The target is UPF0438 protein YifE from Gallaecimonas: MNSFMSGKKFFDDLNYPRGFQRSGDFTITEANVLTDKGMGMHLLASGQREPMTSDEQRFVSVCRGEVPASSVEEKVWMKYLNRITQRRHIYTICDAPARNGTPDFDTSDSSDE

The starting antibody Fv, with each chain numbered sequentially, is: VH: QVQLQESGPGLVKPSETLSLTCTVSGFSVKDGYWHWVRQAPGKGLEWLGVILDEENTYYNTPFTSRLTISVDTSKNQFSLKLSSVTAADTAVYYCAREGLEGIDHWGQGTLVTVSS VL: EIVLTQSPDFQSVTPKEKVTITCRASQSVANGLHWYQQKPDQSPKLLIKHADTLHSGIPSRFSGSGSGTDFTLTINSLEAEDAATYYCQQFSGDQFTFGQGTKLEIK

Folding the sequences together gives this model.
Amino acid sequence: MNSFMSGKKFFDDLNYPRGFQRSGDFTITEANVLTDKGMGMHLLASGQREPMTSDEQRFVSVCRGEVPASSVEEKVWMKYLNRITQRRHIYTICDAPARNGTPDFDTSDSSDE
Amino acid sequence: QVQLQESGPGLVKPSETLSLTCTVSGFSVKDGYWHWVRQAPGKGLEWLGVILDEENTYYNTPFTSRLTISVDTSKNQFSLKLSSVTAADTAVYYCAREGLEGIDHWGQGTLVTVSS
Amino acid sequence: EIVLTQSPDFQSVTPKEKVTITCRASQSVANGLHWYQQKPDQSPKLLIKHADTLHSGIPSRFSGSGSGTDFTLTINSLEAEDAATYYCQQFSGDQFTFGQGTKLEIK
Repeated sequence: MNSFMSGKKFFDDLNYPRGFQRSGDFTITEANVLTDKGMGMHLLASGQREPMTSDEQRFVSVCRGEVPASSVEEKVWMKYLNRITQRRHIYTICDAPARNGTPDFDTSDSSDE
Repeated sequence: QVQLQESGPGLVKPSETLSLTCTVSGFSVKDGYWHWVRQAPGKGLEWLGVILDEENTYYNTPFTSRLTISVDTSKNQFSLKLSSVTAADTAVYYCAREGLEGIDHWGQGTLVTVSS
Repeated sequence: EIVLTQSPDFQSVTPKEKVTITCRASQSVANGLHWYQQKPDQSPKLLIKHADTLHSGIPSRFSGSGSGTDFTLTINSLEAEDAATYYCQQFSGDQFTFGQGTKLEIK
């Protein structure tokens, strides 16, 4: 049916202030899956929405670590979560004298090409 | 250097299955998403589908009943099968790679003619 | 389904002129609009991604702008080699679509 749809586009202004497409982290397909389905995926992953389809039920199981990611939604969401964890480490290094992570991590629009 | 090359019969009879293979060199077929796009003579580009991996494929809606796209990682190839062809399926068929830079690598295209 | 409508269908142009091609989406695609060039008897070539980002190796005379539903490709000071058909493209839902194309010919 309409798995993962929420009627709202998904944005992450904190970690991706210029959008997923310009970030250099995601292909055209991946960025669009996040934008179109990311709100539904977020609500399912956080438990704020009950899974109603078998695809959504599987997605929730992947988020809980019960089964490996297989679908495009599952793989893209896991990639997104991994990248925002890495971006937080980079922001922490930039904001504090900590020495964890890479100093060359690029967050500008011009770097996605 | 990434190179994509389409191969397959240039002539297919109506009602038969059109079968094409795209051979990828300079890059692993596991690293990217792989598109088929066609162009009828004198017409514009028409997207057919994309395969993301062995389990995940998107098809252009009118083709969902006739079109199969598959990948063979051992040969570093991906393929198109379009069943029940008619003259309307005569076109140049392109394979293309979607990566982080966009859809920036295209094959040279191969003309497939559907004729008795 | 999102329909992309390009304008004009055809334009005859003189070298060194500024050329503007438009693409209108039937629904918002945010900045997910990409431009391709196809020279006669050649494969399409990515020009501009994400509405305004020039692809590597593309001359700076090409630029893109727009967001939402209305997008523009601009060729500043046209070269003879720019004679080609230009296509906009988007991906939304699970469907890629192309505009119908704009053919530029040199006078």

All structures and outcomes here are computed, with binding judged from modelled interfaces and never measured.

The first mutant is heavy Asn56Lys, in CDR-H2, where the asparagine hydrogen-bonds to the backbone of target Ser70 and Val72 and rests against Ser71 and Val72. Predicted binding is essentially unchanged, so the starting design remains the incumbent, the best design so far. The lysine sits near the like charge of target Lys37, and heavy Asp53 and Glu55 lose their bonds to target Lys75 and Ser70. Light Asn31 gains contact with target Arg22, but the contacts do not readily explain why the losses cost so little.

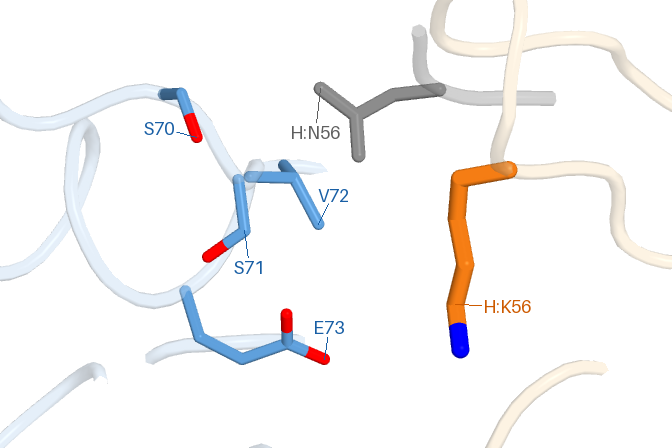
Heavy Asn56Lys beside target Ser70 to Glu73, with the old side chain gray, the new one orange and target residues blue. Dashes in these pictures mark polar contacts in a single prediction; the text follows the consensus of the predictions, so the two can differ.

Heavy Leu100Ala shortens a CDR-H3 side chain that lies against target Asp25 and Phe26. The mutant comes out behind in the prediction, and leucine stays. Its position on the target is too uncertain to read contacts from, but a methyl group is probably too short to cover this target loop.

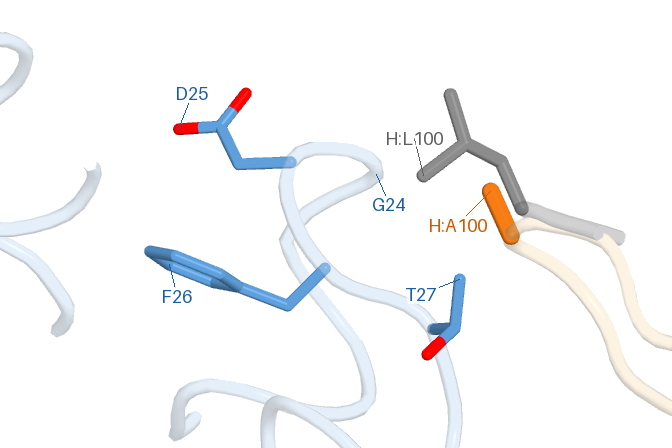
Heavy Leu100Ala with target Gly24, Asp25, Phe26 and Thr27.

In CDR-L3, light Phe91His replaces a ring that touches Ile28, Thr29 and Asn32 on a target helix. The predicted effect is neutral, and the mutation is not kept. Histidine meets the same residues and hydrogen-bonds to Asn32 through its backbone. Elsewhere, heavy Glu55 gains a salt bridge to target Lys75, while light Phe96 loses target Ile28. The site appears not to need phenylalanine in particular.

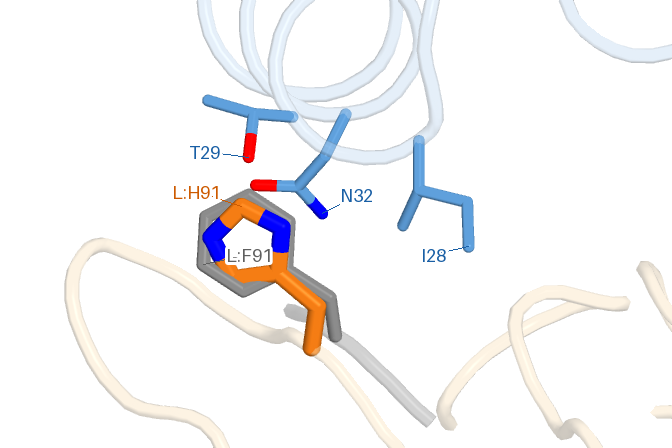
Light Phe91His with target Ile28, Thr29 and Asn32.

Light Lys49His changes a framework residue that has no consistent contact with the target. It is predicted to weaken binding and is dropped. Histidine makes no lasting contact either, although heavy Leu100 shifts from target Asp25 to Gly24. The cause is unclear and may be an indirect effect on nearby loops.

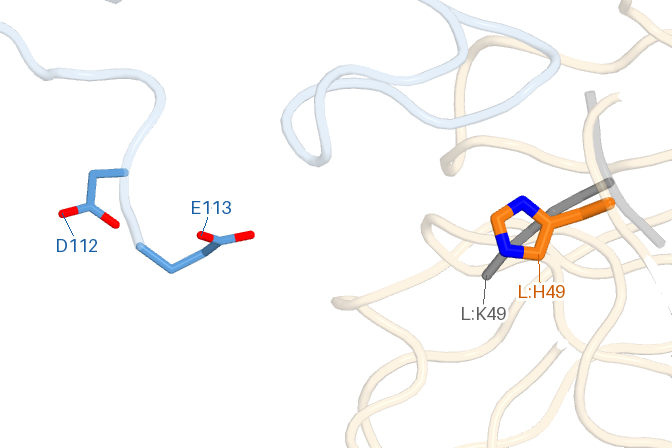
Light Lys49His with target Asp112 and Glu113.

Heavy Leu100His puts a polar ring where leucine meets target Asp25 and Phe26. This is a poorer predicted binder than the incumbent, which stays. No reliable bound arrangement emerges. A flat, rigid ring may follow the target loop less well than a flexible side chain does.

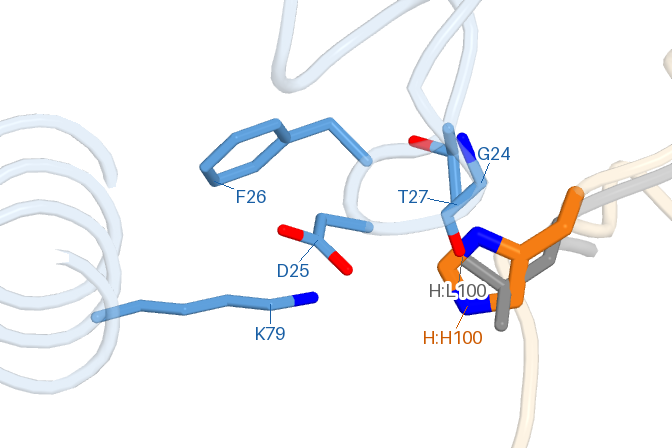
Heavy Leu100His with target Gly24 to Thr27 and Lys79.

Heavy Tyr33Leu alters CDR-H1, where the tyrosine covers target Thr27, Thr29 and Glu30 and hydrogen-bonds to Glu30. The predicted effect is strongly negative, so tyrosine is retained. The mutant cannot be placed on the target with confidence. Leucine has neither the broad ring nor the hydroxyl, and likely gives up both surface contact and a polar anchor.

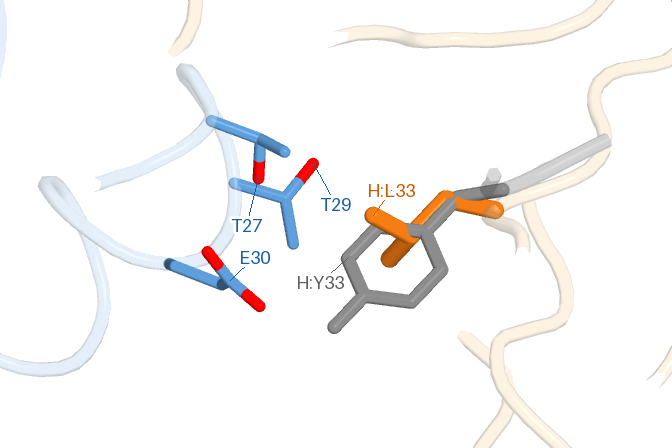
Heavy Tyr33Leu with target Thr27, Thr29 and Glu30.

Heavy Glu101Gly removes a CDR-H3 side chain with no regular partner on the target. The mutant falls far behind in the prediction and is discarded. Its binding geometry is unresolved, and direct contacts offer no explanation. Glycine may loosen the loop that presents heavy Glu98 and Leu100, since a residue can matter by shaping its neighbours.

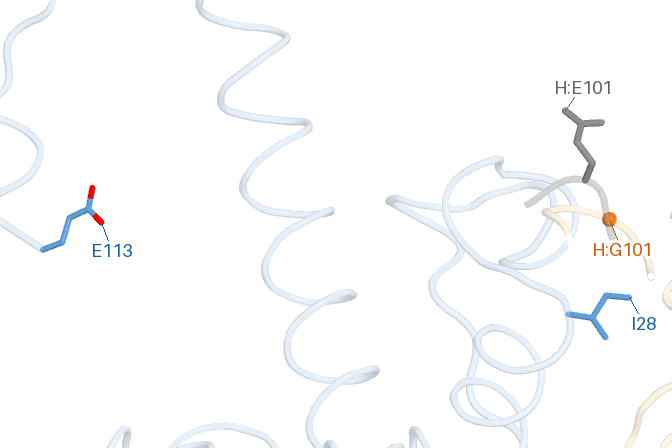
Heavy Glu101Gly with target Ile28 and Glu113.

Next is heavy Glu98Ser, in the same loop. The glutamate nestles against target Thr27 and Thr29, hydrogen-bonding to them and to the backbone of Ile28 and Thr29. The mutation is predicted to diminish binding greatly and is rejected. The resulting complex is uncertain. Exposed backbone amides at the start of a helix suit a carboxylate, and serine probably lacks the reach and charge to serve them.

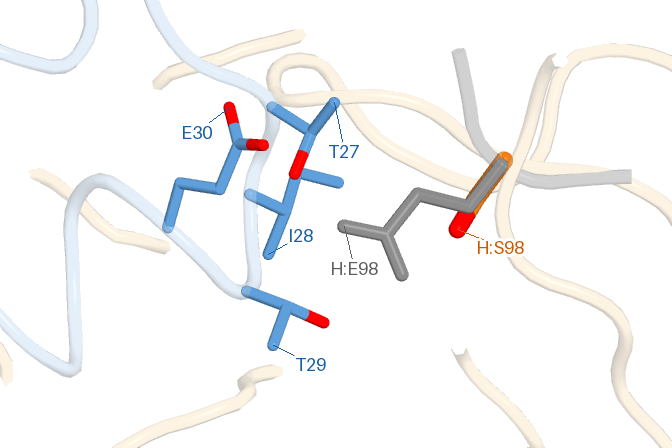
Heavy Glu98Ser laid onto the incumbent's pose, with target Thr27 to Glu30.

Heavy Asn56His/Ile103Leu changes two loops together. Heavy Asn56 holds the target's Ser70 to Val72 stretch, while heavy Ile103, in CDR-H3, only grazes target Ile28. The pair makes a much poorer predicted binder, and neither mutation is kept. There is no dependable model of its contacts. Histidine might disturb the backbone hydrogen bonds, or leucine might reshape CDR-H3, but their effects cannot be separated.

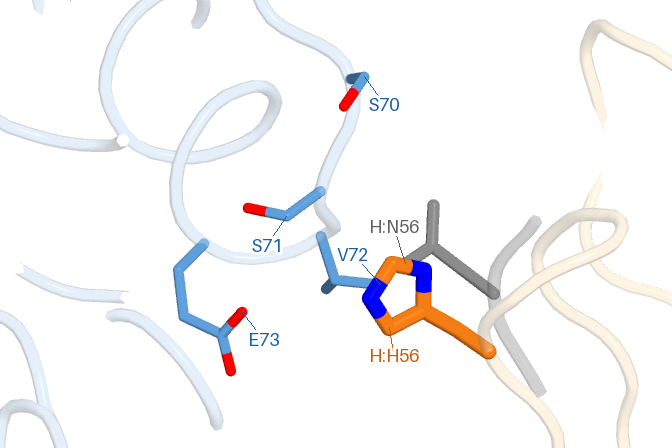
Heavy Asn56His with target Ser70, Ser71, Val72 and Glu73.

Heavy Gly102Ile adds a branched side chain at a CDR-H3 position that just brushes target Ile28. Predicted binding weakens sharply, so glycine stays. The mutant finds no convincing fit on the target. There may be no room for isoleucine, or the loop may need a backbone conformation that glycine adopts more easily.

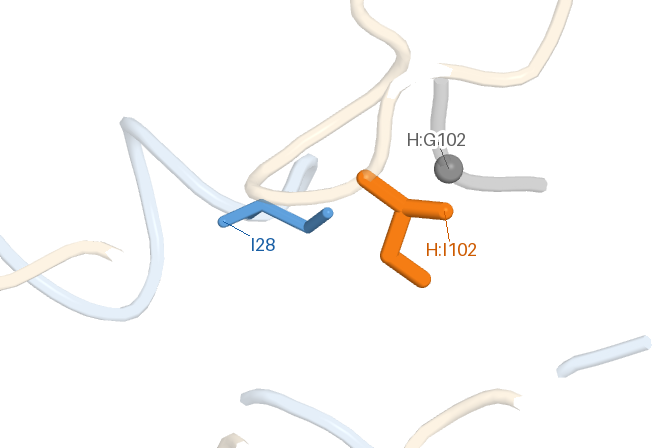
Heavy Gly102Ile laid onto the incumbent's pose, with target Ile28.

Light Thr53Glu places an acid in CDR-L2, where the threonine has no stable target contact. This mutant comes out ahead in the prediction and becomes the incumbent. The glutamate lies along target Arg22 and forms a salt bridge with it. Heavy Tyr58 also gains contact with target Val72, and light Ser92 hydrogen-bonds to target Asp36. Extra length and negative charge probably let the new residue join light Asp52 in engaging the arginine.

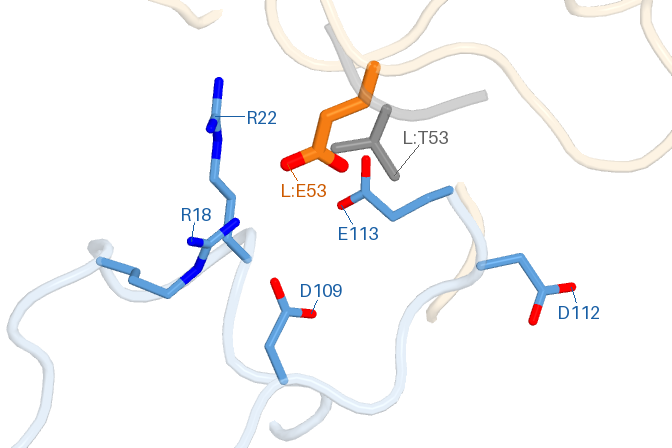
Light Thr53Glu with target Arg18, Arg22, Asp109, Asp112 and Glu113.

On this background, heavy Glu98Phe replaces the carboxylate that hydrogen-bonds to target Thr27, Ile28 and Thr29. The predicted effect is large and negative, leaving the incumbent in place. No trustworthy contacts can be assigned. With both a small polar residue and a large aromatic one faring badly, the site seems to depend on glutamate's hydrogen bonds.

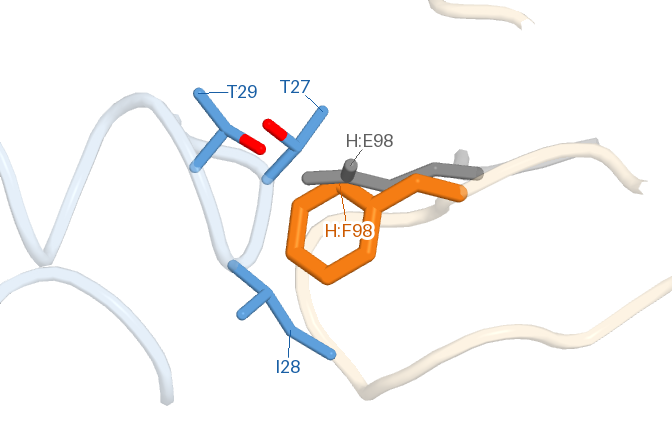
Heavy Glu98Phe laid onto the incumbent's pose, with target Thr27, Ile28 and Thr29.

Heavy Tyr58His changes a CDR-H2 ring that leans on target Thr29 and Val72 in the incumbent. It is predicted to weaken binding severely and is set aside. The bound orientation is left in doubt. The smaller, more polar histidine may cover the methyl groups of these target residues poorly.

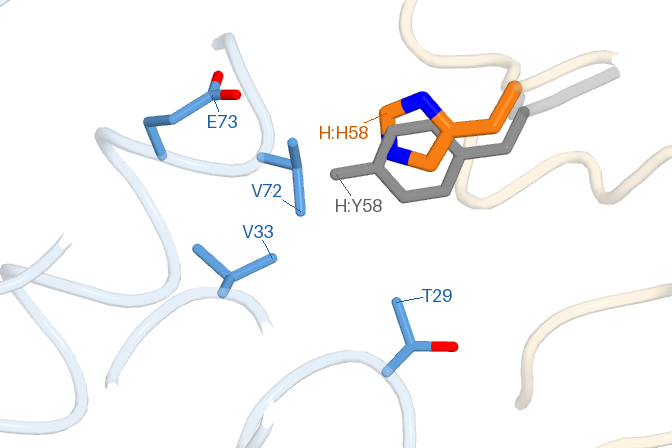
Heavy Tyr58His with target Thr29, Val33, Val72 and Glu73.

Heavy Leu100Glu introduces a charge where leucine now touches target Gly24, Asp25 and Phe26. The result is a better predicted binder, carried forward with light Thr53Glu. Glutamate preserves those loop contacts. Heavy Leu52 moves against target Thr29 as heavy Tyr58 and Glu98 lose their packing there, and the light Ser92 bond to target Asp36 disappears. Unlike alanine or histidine, glutamate offers a long, flexible chain. Attraction to nearby target Lys79 might explain its edge over leucine, although no steady salt bridge appears in this mutant.

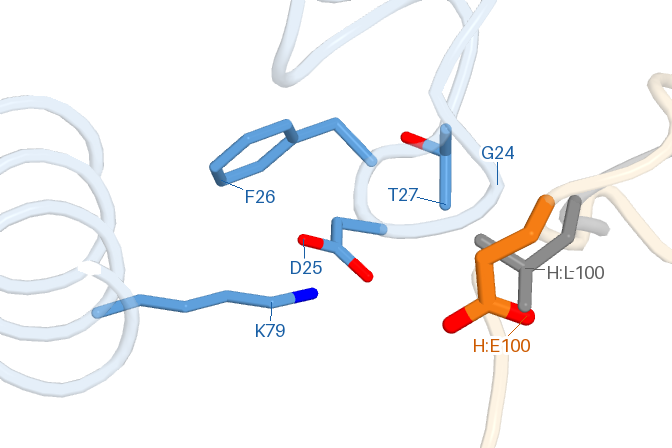
Heavy Leu100Glu with target Gly24 to Thr27 and Lys79.

Heavy Gly99Ser/light Asn31Asp spans both chains. The CDR-H3 glycine is in marginal contact with target Thr27 and Ile28, as is the CDR-L1 asparagine with target Gln21 and Arg22. Together the mutations are predicted to strengthen binding, and both enter the incumbent. Light Asp31 forms a salt bridge with target Arg22, heavy Ser99 only skims target Thr27, and heavy Glu100 now approaches the like charge of target Glu30. The salt bridge is a plausible contributor, but serine could also steady CDR-H3, and neither mutation is tested alone.

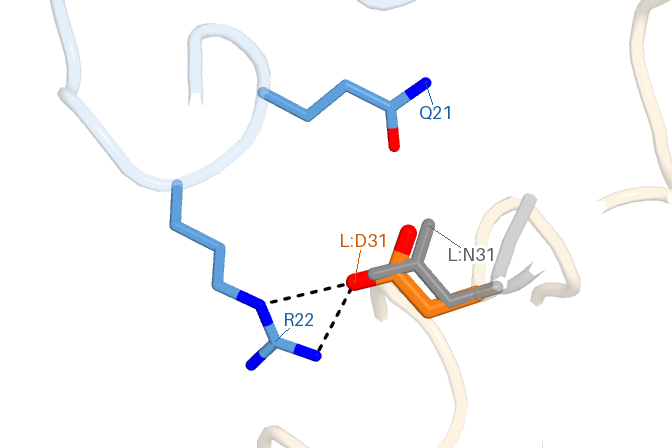
Light Asn31Asp with target Gln21 and Arg22.

Heavy Tyr33Phe removes the hydroxyl that bonds to target Glu30 from the ring lying over Thr27, Thr29 and Glu30. The mutant comes out behind in the prediction, so tyrosine stays. Phenylalanine keeps the ring contacts but loses that hydrogen bond. Heavy Tyr58 also parts from target Val72, and light His50 loses its bond to target Gln21. Set beside the larger loss with leucine, this suggests that ring and hydroxyl each contribute.

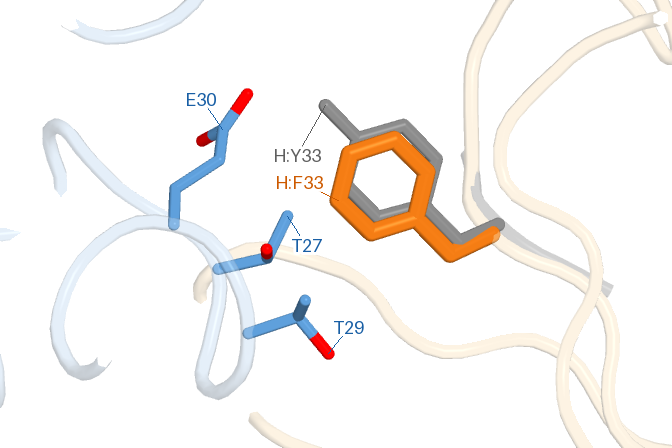
Heavy Tyr33Phe with target Thr27, Thr29 and Glu30.

Heavy Glu55Tyr/light Asp31Arg replaces two acids. The CDR-H2 glutamate hydrogen-bonds to target Ser70 and pairs with target Lys75, while the aspartate pairs with target Arg22. The combination is predicted to diminish binding markedly and is not adopted. The tyrosine finds no lasting partner, and the new arginine presses against the like-charged Arg22. Heavy Asp53 loses target Lys75 and heavy Asn56 loses target Ser70 and Ser71, although light Glu53 gains a salt bridge to target Arg18. Poorer charge matching at both sites is the likely cause, in unknown proportions.

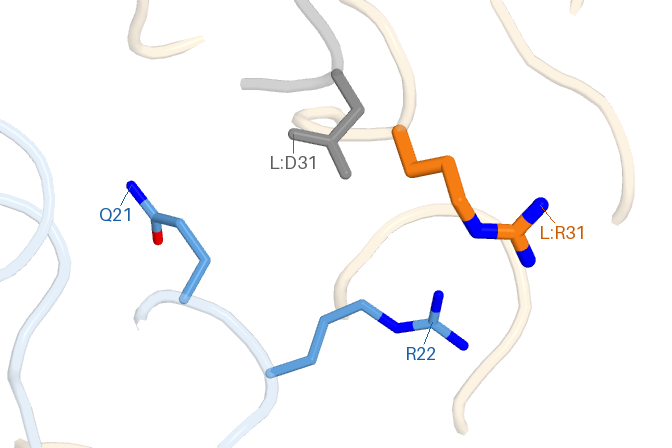
Light Asp31Arg with target Gln21 and Arg22.

Light Phe91Ala removes the ring touching target Ile28, Thr29 and Asn32, at a position whose backbone now hydrogen-bonds to Asn32. The mutation is predicted to boost binding and joins the incumbent. Alanine retains only the backbone bond, so the contacts do not explain the gain. Given the neutral result with histidine, one possibility is that either ring crowds the target helix and a small residue relieves this.

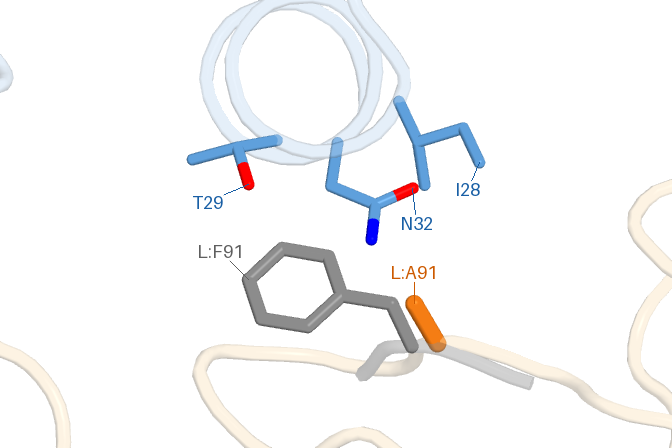
Light Phe91Ala with target Ile28, Thr29 and Asn32.

The best design overall carries heavy Gly99Ser/Leu100Glu and light Asn31Asp/Thr53Glu/Phe91Ala. It is a far better predicted binder than the start, and its interface is modelled with confidence.

Its sequence is: VH: QVQLQESGPGLVKPSETLSLTCTVSGFSVKDGYWHWVRQAPGKGLEWLGVILDEENTYYNTPFTSRLTISVDTSKNQFSLKLSSVTAADTAVYYCARESEEGIDHWGQGTLVTVSS VL: EIVLTQSPDFQSVTPKEKVTITCRASQSVADGLHWYQQKPDQSPKLLIKHADELHSGIPSRFSGSGSGTDFTLTINSLEAEDAATYYCQQASGDQFTFGQGTKLEIK

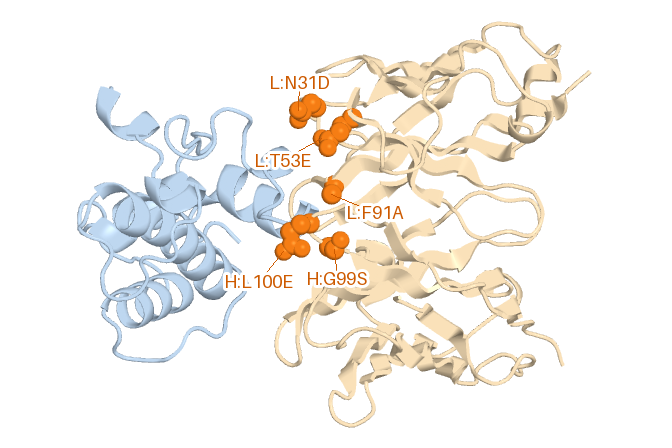
The whole final complex, with the target pale blue, the binder pale orange and side chains that differ from the start as orange spheres.

Against this target, the predictions favor a binder centred on the Thr27 to Glu30 stretch, where a target helix begins. They call for glutamate at heavy 98 to bond with the threonines and backbone, and tyrosine at heavy 33 to supply a ring and a hydroxyl for target Glu30. Light His34 and Phe96 cover target Ile28, while light 91 does best with a small alanine that keeps its backbone bond to target Asn32.

Around that centre, the predictions favor acids facing the target's basic residues. Light Asp31 and Asp52 pair with target Arg22. Glutamate is also preferred at light 53, although its salt bridge is not a steady feature of the final model. Heavy Asp53 and Glu55 pair with target Lys75, beside the contacts that heavy Leu52, Asn56 and Tyr58 make with target Val72. Heavy Glu100 follows target Gly24 to Thr27 and, in the final model, forms a salt bridge with target Lys79 despite lying near Glu30.

The predictions argue against replacing heavy Glu98 or Tyr33, putting alanine or histidine at heavy 100, using histidine at heavy 58, or removing the acid at heavy 55 while reversing the charge at light 31. They also favor keeping heavy Glu101, heavy Gly102 and light Lys49, where the mutations tried weaken predicted binding even though these residues make little or no contact with the target.